Interviewer: A phenylalanine sits on a helix at this site, among charged neighbours. The target is a plasmid stabilization protein from Methylocystis, with this sequence: MTRKVAFSNATLRDLDEIFEYLAEQSQDLARARRLLDSILDHLEKIASFSTMFGRPRDELALGLRGFAYKKYVIYLRYEGKSLLVVNILHARRDAQALFGPEGGPSP

The starting minibinder is: RRRRPFSRREILALIRRARRGRRRYLRRNRRAYEAENRDDGDGRRARDRDAEVFDFDFARRAMRFFWRLVDRALRR

Modelled complex:
């Protein structure tokens, strides 16, 4: 059973910010693009499994799971036949600051 | 390779312009998404842009469109 992957609007912004950061730091946009493509490919792969990936992070938001990929943590929510990607954040970011009372998905 | 063909501000401006183009692309292709909420239900979900979601294949194509705009703008 293959789950349908969906991206939140916040995830699209996260990917843009990651690209922006890498472009500013390395000026190697091809490398930045390859990294983002690998993240997208990885997400499609885990959606093909029936098992749930990532560690539960209910303390951040109910039903949230997170798993590390390279220097990032990918935050997910499994919703029936769908896999919702909620955010993709650099591993050094304090997730509690983002998902806590103030940093929730509502900007 | 090319060491700093653009300043940081120039890179940011190009990224913001490409991001706007991607948003227009996504908006143009989301009409069916809004129509889904007419009958019933959670009108708030349809109106809450923070909760807006995109199909993976559609989002991937939008991201590739974004990359092409940036790559083209930085070509010298």
């Amino acid at each position: 059973m293959t789950r349908k992957v969906a991206f939140s609007n916040a995830t699209l912004r996260d990917l843009d910010e990651i690209f922006e950061y890498l472009a500013e730091q390395s000026q190697d946009l091809a490398r930045a693009r390859r990294l983002l493509d690998s993240i997208l490919d990885h997400l499609e792969k885990i959606a093909s499994f029936s098992t749930m990936f990532g560690r539960p992070r209910d303390e951040l938001a109910l039903g949230l799971r997170g798993f590390a990929y390279k220097k990032y943590v990918i935050y997910l929510r499994y919703e029936g036949k769908s896999l919702l990607v909620v955010n993709i954040l650099h591993a050094r970011r304090d997730a509690q600051a983002l998902f806590g009372p103030e940093g929730g998905p509502s900007p | 390779r090319r060491r700093r063909p653009f300043s940081r501000r120039e890179i940011l401006a190009l990224i913001r312009r490409a991001r706007r183009g991607r948003r227009r692309y996504l908006r143009r292709n989301r009409r069916a998404y809004e129509a889904e909420n007419r009958d019933d239900g959670d009108g708030r979900r349809a109106r809450d842009r923070d909760a807006e979601v995109f199909d993976f294949d559609f989002a991937r194509r939008a991201m590739r469109f974004f990359w092409r705009l940036v790559d083209r703008a930085l070509r010298r």

How do they meet?

Designer: Two binder helices flank that residue, the target's Phe19, while a short binder strand pairs with the target's Val5 to Phe7. Every structure and binding effect here is computed, not measured.

Interviewer: Take the binder with arginine in place of Ile15, threonine in place of Leu26 and aspartate in place of Glu52.

Designer: Ile15 rests on the target's Phe19 and Glu20, Leu26 grazes its Leu12, and Glu52 has a backbone hydrogen bond to its Asn9. Predicted binding is weaker, with no reliable pose. Burying a charge beside the ring may be costly, but the changes can't be separated.

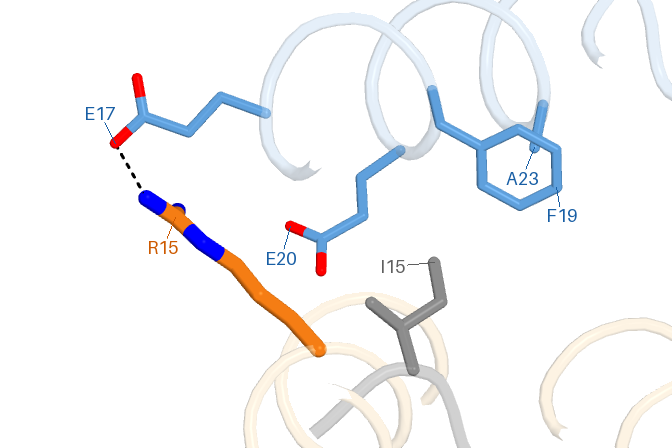
Arginine in place of Ile15 near the target's Phe19 and Glu20, with the old side chain gray, the new orange and target residues blue. In every panel, a dashed line is a polar contact in that particular model; the text goes by what most predictions agree on, which may be fewer bonds.

Interviewer: What about phenylalanine in place of Ile11, isoleucine in place of Leu12 and arginine in place of Met63?

Designer: On the target, Ile11 brushes Ala23, Leu12 meets Glu20 and Glu24, and Met63 contacts Leu12 and Leu15. The design is predicted to destabilize the complex. Its placement is uncertain; perhaps arginine suits those target leucines poorly.

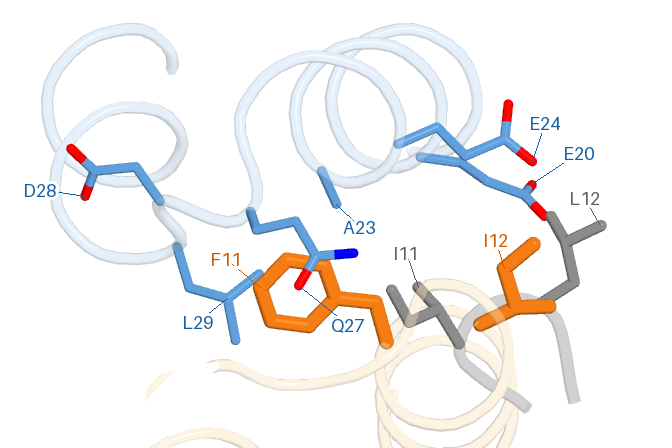
Phenylalanine in place of Ile11 and isoleucine in place of Leu12, near the target's Glu20, Ala23 and Glu24.

Interviewer: Threonine in place of Phe6, lysine in place of Arg49 and phenylalanine in place of Leu74?

Designer: The first two skim the target's Gln27 and Asn9 respectively, and Leu74 lies against its Leu29. This is predicted to be harmless, without improving on the start. Those contacts persist, probably because position 74 stays hydrophobic, though the binder's Asp71 loses its salt bridge to the target's Arg33.

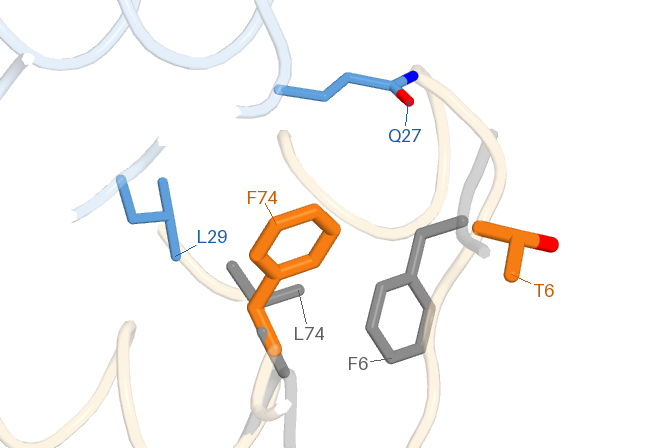
Phenylalanine in place of Leu74 and threonine in place of Phe6, with the target's Leu29 and Gln27.

Interviewer: Glutamine in place of Arg19, serine in place of Asp55 and arginine in place of Trp67?

Designer: Arg19 forms salt bridges with the target's Asp16 and Glu20, Asp55 with its Lys4, and Trp67 covers its Phe19, Arg33 and Leu36. The combination is predicted to be damaging. No dependable pose emerges; the new Arg67 might repel the target's Arg33.

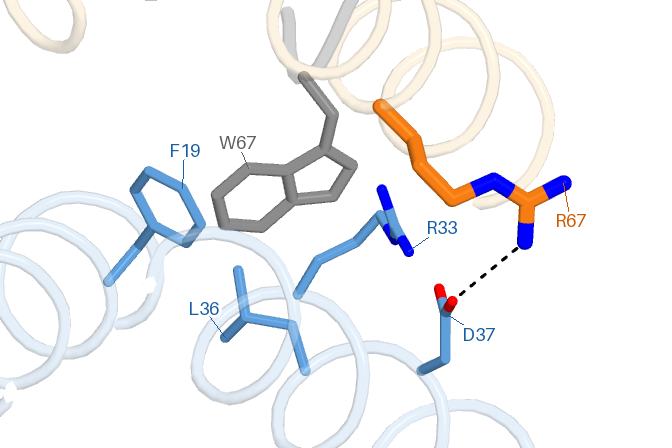
Arginine in place of Trp67, with the target's Phe19, Arg33 and Leu36.

Interviewer: Glutamate in place of Gly41?

Designer: This loop glycine has no lasting target contact. The change is predicted to be tolerated, with no gain. Glutamate finds no steady partner either, so the start remains the running best.

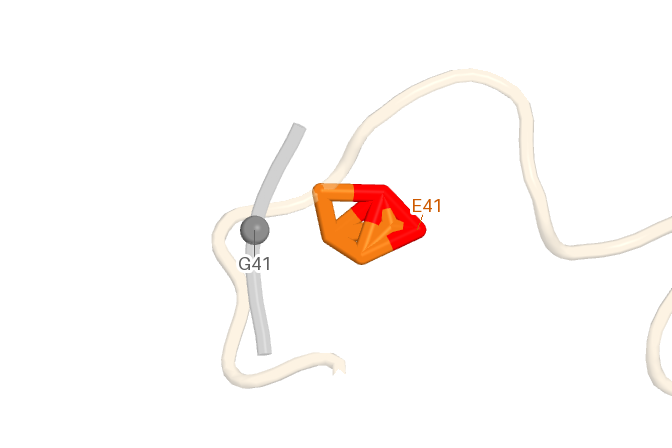
Glutamate in place of Gly41, with the old binder superposed on the new pose and no target residue in range.

Interviewer: Glutamate in place of Arg2, serine in place of Phe56 and histidine in place of Trp67?

Designer: Arg2 grazes the target's Gln27, and Trp67 covers its Phe19. Phe56 nestles among the target's Val5, Phe7, Leu40 and Glu44, with a backbone hydrogen bond to Val5. These changes are predicted to weaken binding, and the pose becomes doubtful. Shrinking two large aromatics plausibly leaves gaps.

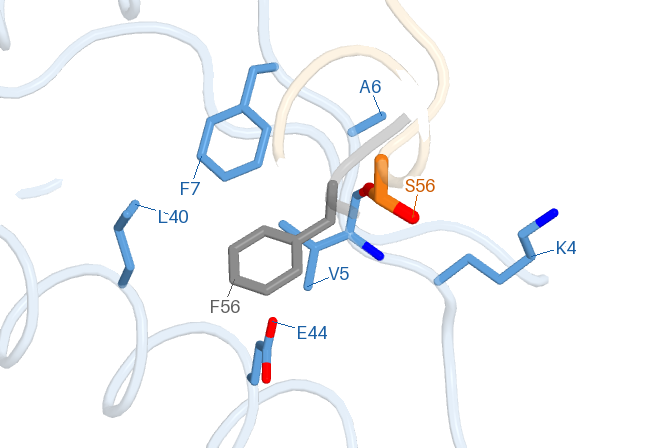
Serine in place of Phe56, with the target's Val5, Phe7, Leu40 and Glu44.

Interviewer: Methionine in place of Asp50, asparagine in place of Phe54 and glycine in place of Leu74?

Designer: Asp50 brushes the target's Asn9, and Leu74 meets its Leu29. Phe54 pairs through its backbone with the target's Phe7 and leans on its Asn9 and Leu12. The set is predicted to be harmful. No convincing arrangement appears, possibly because two hydrophobic contacts go at once.

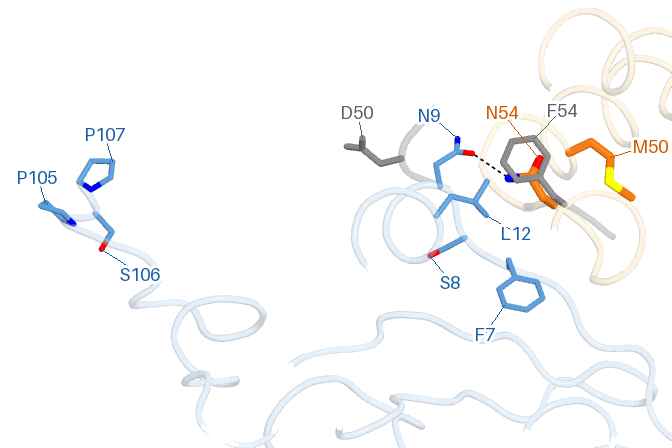
Asparagine in place of Phe54 and methionine in place of Asp50, near the target's Phe7, Asn9 and Leu12.

Interviewer: Leucine in place of Arg3?

Designer: Arg3 makes no consistent contact with the target. Predicted binding is about the same. Leucine makes none either, which likely explains it, and the change is dropped.

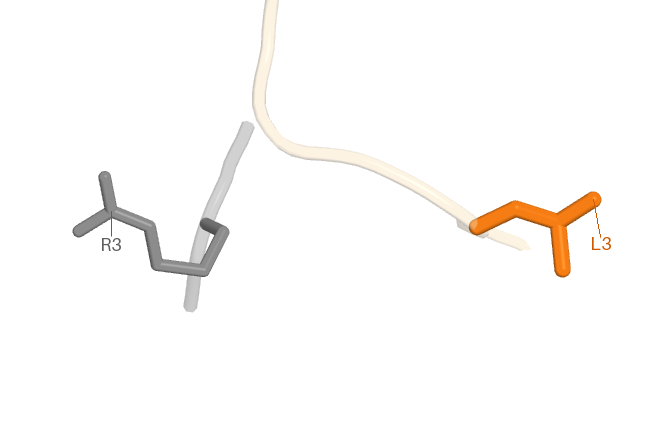
Leucine in place of Arg3, with the old binder overlaid on the new pose and no target residue nearby.

Interviewer: Glutamine in place of Arg19, alone?

Designer: That arginine bridges the target's Asp16 and Glu20. Predicted binding is stronger, making this the running best. Glutamine lies against both and hydrogen-bonds to the backbone of Asp16, so close fit may matter more here than charge. The binder's Arg8 gains a hydrogen bond to the backbone of the target's Glu24, while its Met63 and Asp71 lose contacts with the target's Leu15 and Arg33. The earlier setback with this glutamine probably came from the accompanying changes.

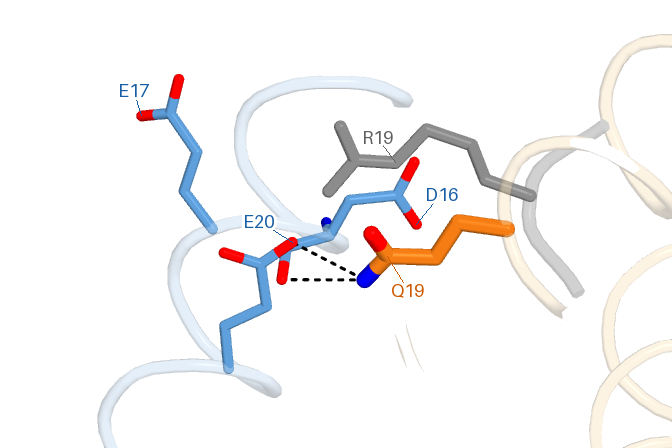
Glutamine in place of Arg19, with the target's Asp16 and Glu20.

Interviewer: From there, methionine in place of Arg8, valine in place of Arg23 and histidine in place of Phe56?

Designer: Arg8 makes that new hydrogen bond, Arg23 has no steady partner, and Phe56 sits between the target's Phe7 and Leu40. The design is predicted to destabilize the complex severely, leaving no trustworthy pose. Histidine, like serine, may be too polar there, though neither appears alone.

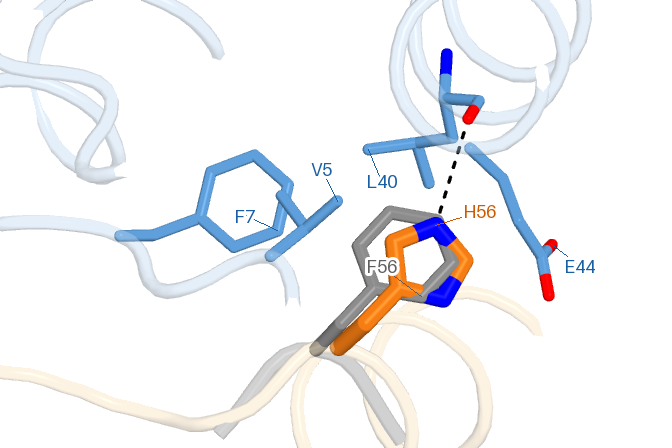
Histidine in place of Phe56, with the target's Val5, Phe7, Leu40 and Glu44.

Interviewer: Leucine in place of Ile15?

Designer: Ile15 presses on the target's Phe19. Predicted binding is far weaker, and the binder has no reliable placement. These side chains are isomers, so the ring seems to need isoleucine's particular branching as well as its hydrophobicity.

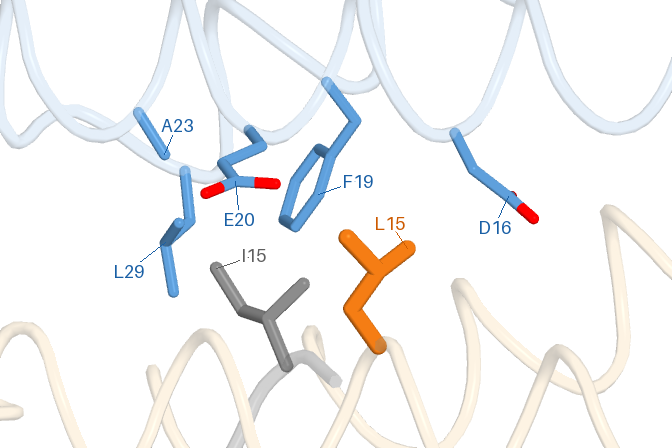
Leucine in place of Ile15, with the target's Phe19, Glu20 and Ala23.

Interviewer: Tryptophan in place of Ile15, aspartate in place of Glu52 and histidine in place of Arg60?

Designer: Ile15 meets the target's Phe19, Glu52 bonds to the backbone of its Asn9, and Arg60 forms salt bridges with its Asp41 and Glu44. Together these are predicted to be very damaging. The pose is unresolved; crowding at the ring and lost charge pairing could both contribute.

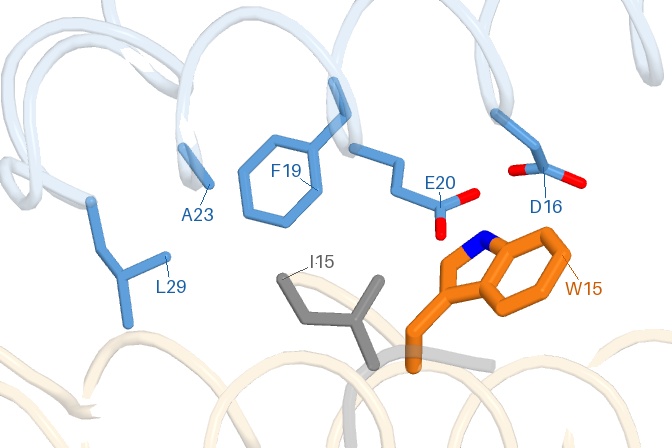
Tryptophan in place of Ile15, with the target's Phe19, Ala23 and Leu29.

Interviewer: Histidine in place of Ile11?

Designer: In the running best, Ile11 rests against the target's Gln27. The change is predicted to weaken binding. Histidine keeps that contact, and the binder's Asp71 regains its salt bridge to the target's Arg33, so the contacts don't explain the loss.

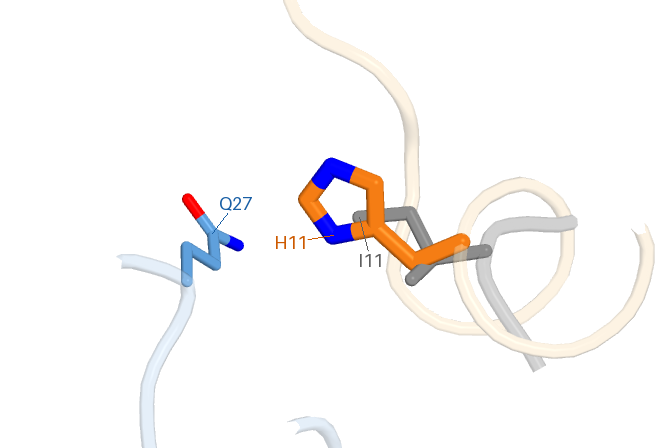
Histidine in place of Ile11, beside the target's Gln27.

Interviewer: Tyrosine in place of Trp67?

Designer: Trp67 lies across the target's Phe19 and Arg33. This is predicted to be advantageous and becomes the running best. Tyrosine leaves Phe19, stays against Arg33 and hydrogen-bonds to the target's Asp37. A ring tipped with a hydroxyl seems to reach both charged residues in a way the other side chains may not.

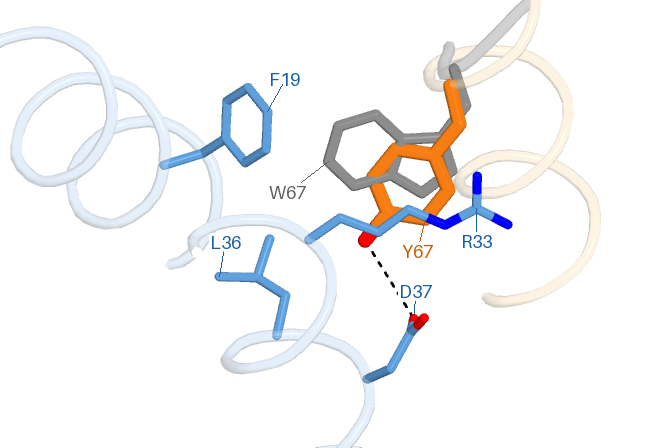
Tyrosine in place of Trp67, with the target's Phe19, Arg33 and Asp37.

Interviewer: Arginine in place of Phe6, isoleucine in place of Leu12 and methionine in place of Ile15?

Designer: Phe6 skims the target's Gln27, Leu12 contacts its Glu20 and Glu24, and Ile15 its Phe19. The design is predicted to be highly harmful, with no credible pose. That fits a shape requirement at position 15, though the other changes may contribute.

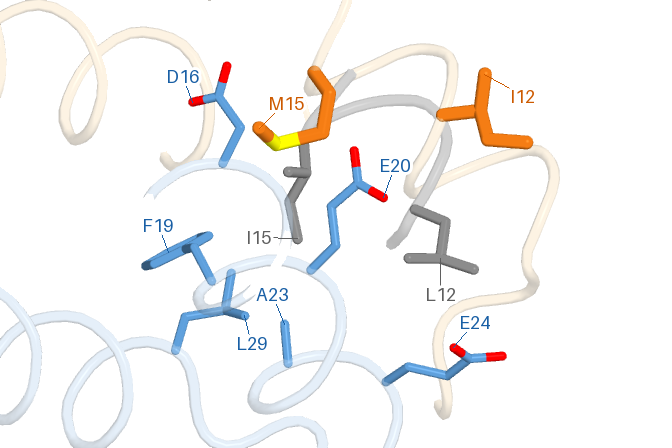
Methionine in place of Ile15 and isoleucine in place of Leu12, superposed on the earlier pose near the target's Phe19, Glu20 and Glu24.

Interviewer: Leucine in place of Ile11, isoleucine in place of Leu14 and valine in place of Ala59?

Designer: Ile11 now only grazes the target's Ala23 and Leu29, Leu14 has no steady contact, and Ala59 touches the target's Phe7. The trio is predicted to stabilize the complex and carries forward. Leu11 settles against the target's Gln27, Val59 reaches its Leu12 as well as Phe7, and Ile14 stays unengaged. The binder's Arg8 also comes to rest on the target's Glu24, while its Arg60 leaves the target's Leu40. Fuller packing may explain the gain, but no change is isolated.

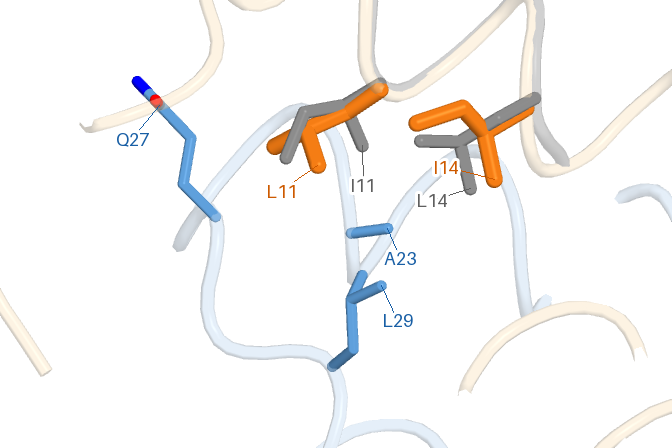
Leucine in place of Ile11 and isoleucine in place of Leu14, with the target's Ala23, Gln27 and Leu29.

Interviewer: Tyrosine in place of Arg3, methionine in place of Leu26 and valine in place of Glu34?

Designer: Arg3 and Glu34 lack steady partners, and Leu26 hardly reaches the target's Leu12. These changes are predicted to be helpful and are kept. Met26 sits against that leucine, Tyr3 brushes the target's Gln27, and Val34 makes no lasting contact. Methionine's longer reach is a plausible reason, though the three come together.

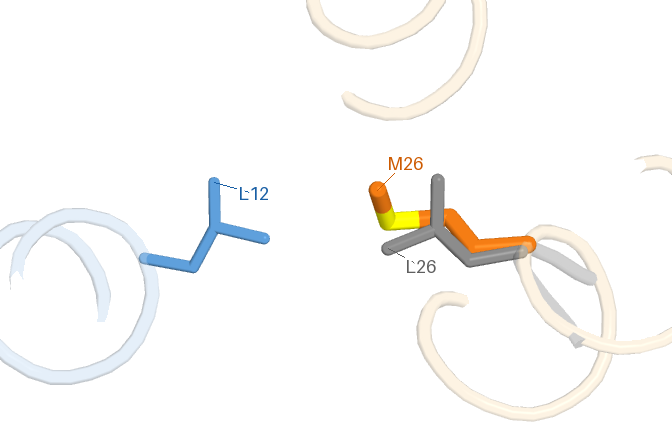
Methionine in place of Leu26, beside the target's Leu12.

Interviewer: Which design is best overall?

Designer: That one, with a confidently modelled interface and far stronger predicted binding than the start: RRYRPFSRRELLAIIRRAQRGRRRYMRRNRRAYVAENRDDGDGRRARDRDAEVFDFDFVRRAMRFFYRLVDRALRR

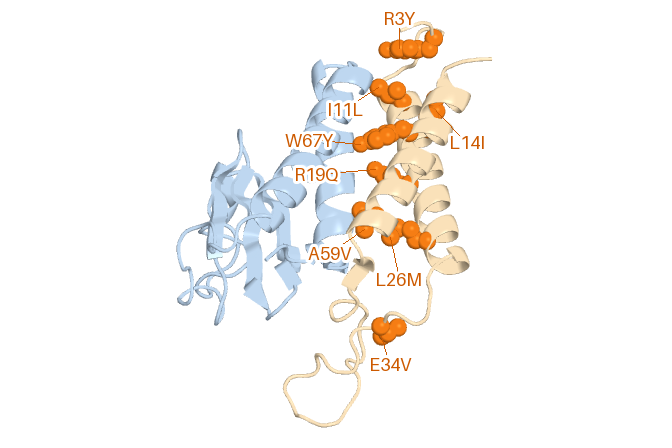
The final complex, with the target pale blue, the binder pale orange and changed side chains as orange spheres.

Interviewer: What does this target want from a binder?

Designer: The predictions favor isoleucine at binder position 15 against the target's Phe19, glutamine at 19 against its Asp16 and Glu20, and tyrosine at 67 spanning its Arg33 and Asp37. With evidence only from combined changes, they favor phenylalanines at 54 and 56 along the target's strand, valine at 59 and methionine at 26 around its Leu12, leucine at 11 by its Gln27, and arginine at 60 by its Glu44. They argue against reshaping the binder's Ile15, placing histidine at 11, or putting polar side chains in its hydrophobic contacts.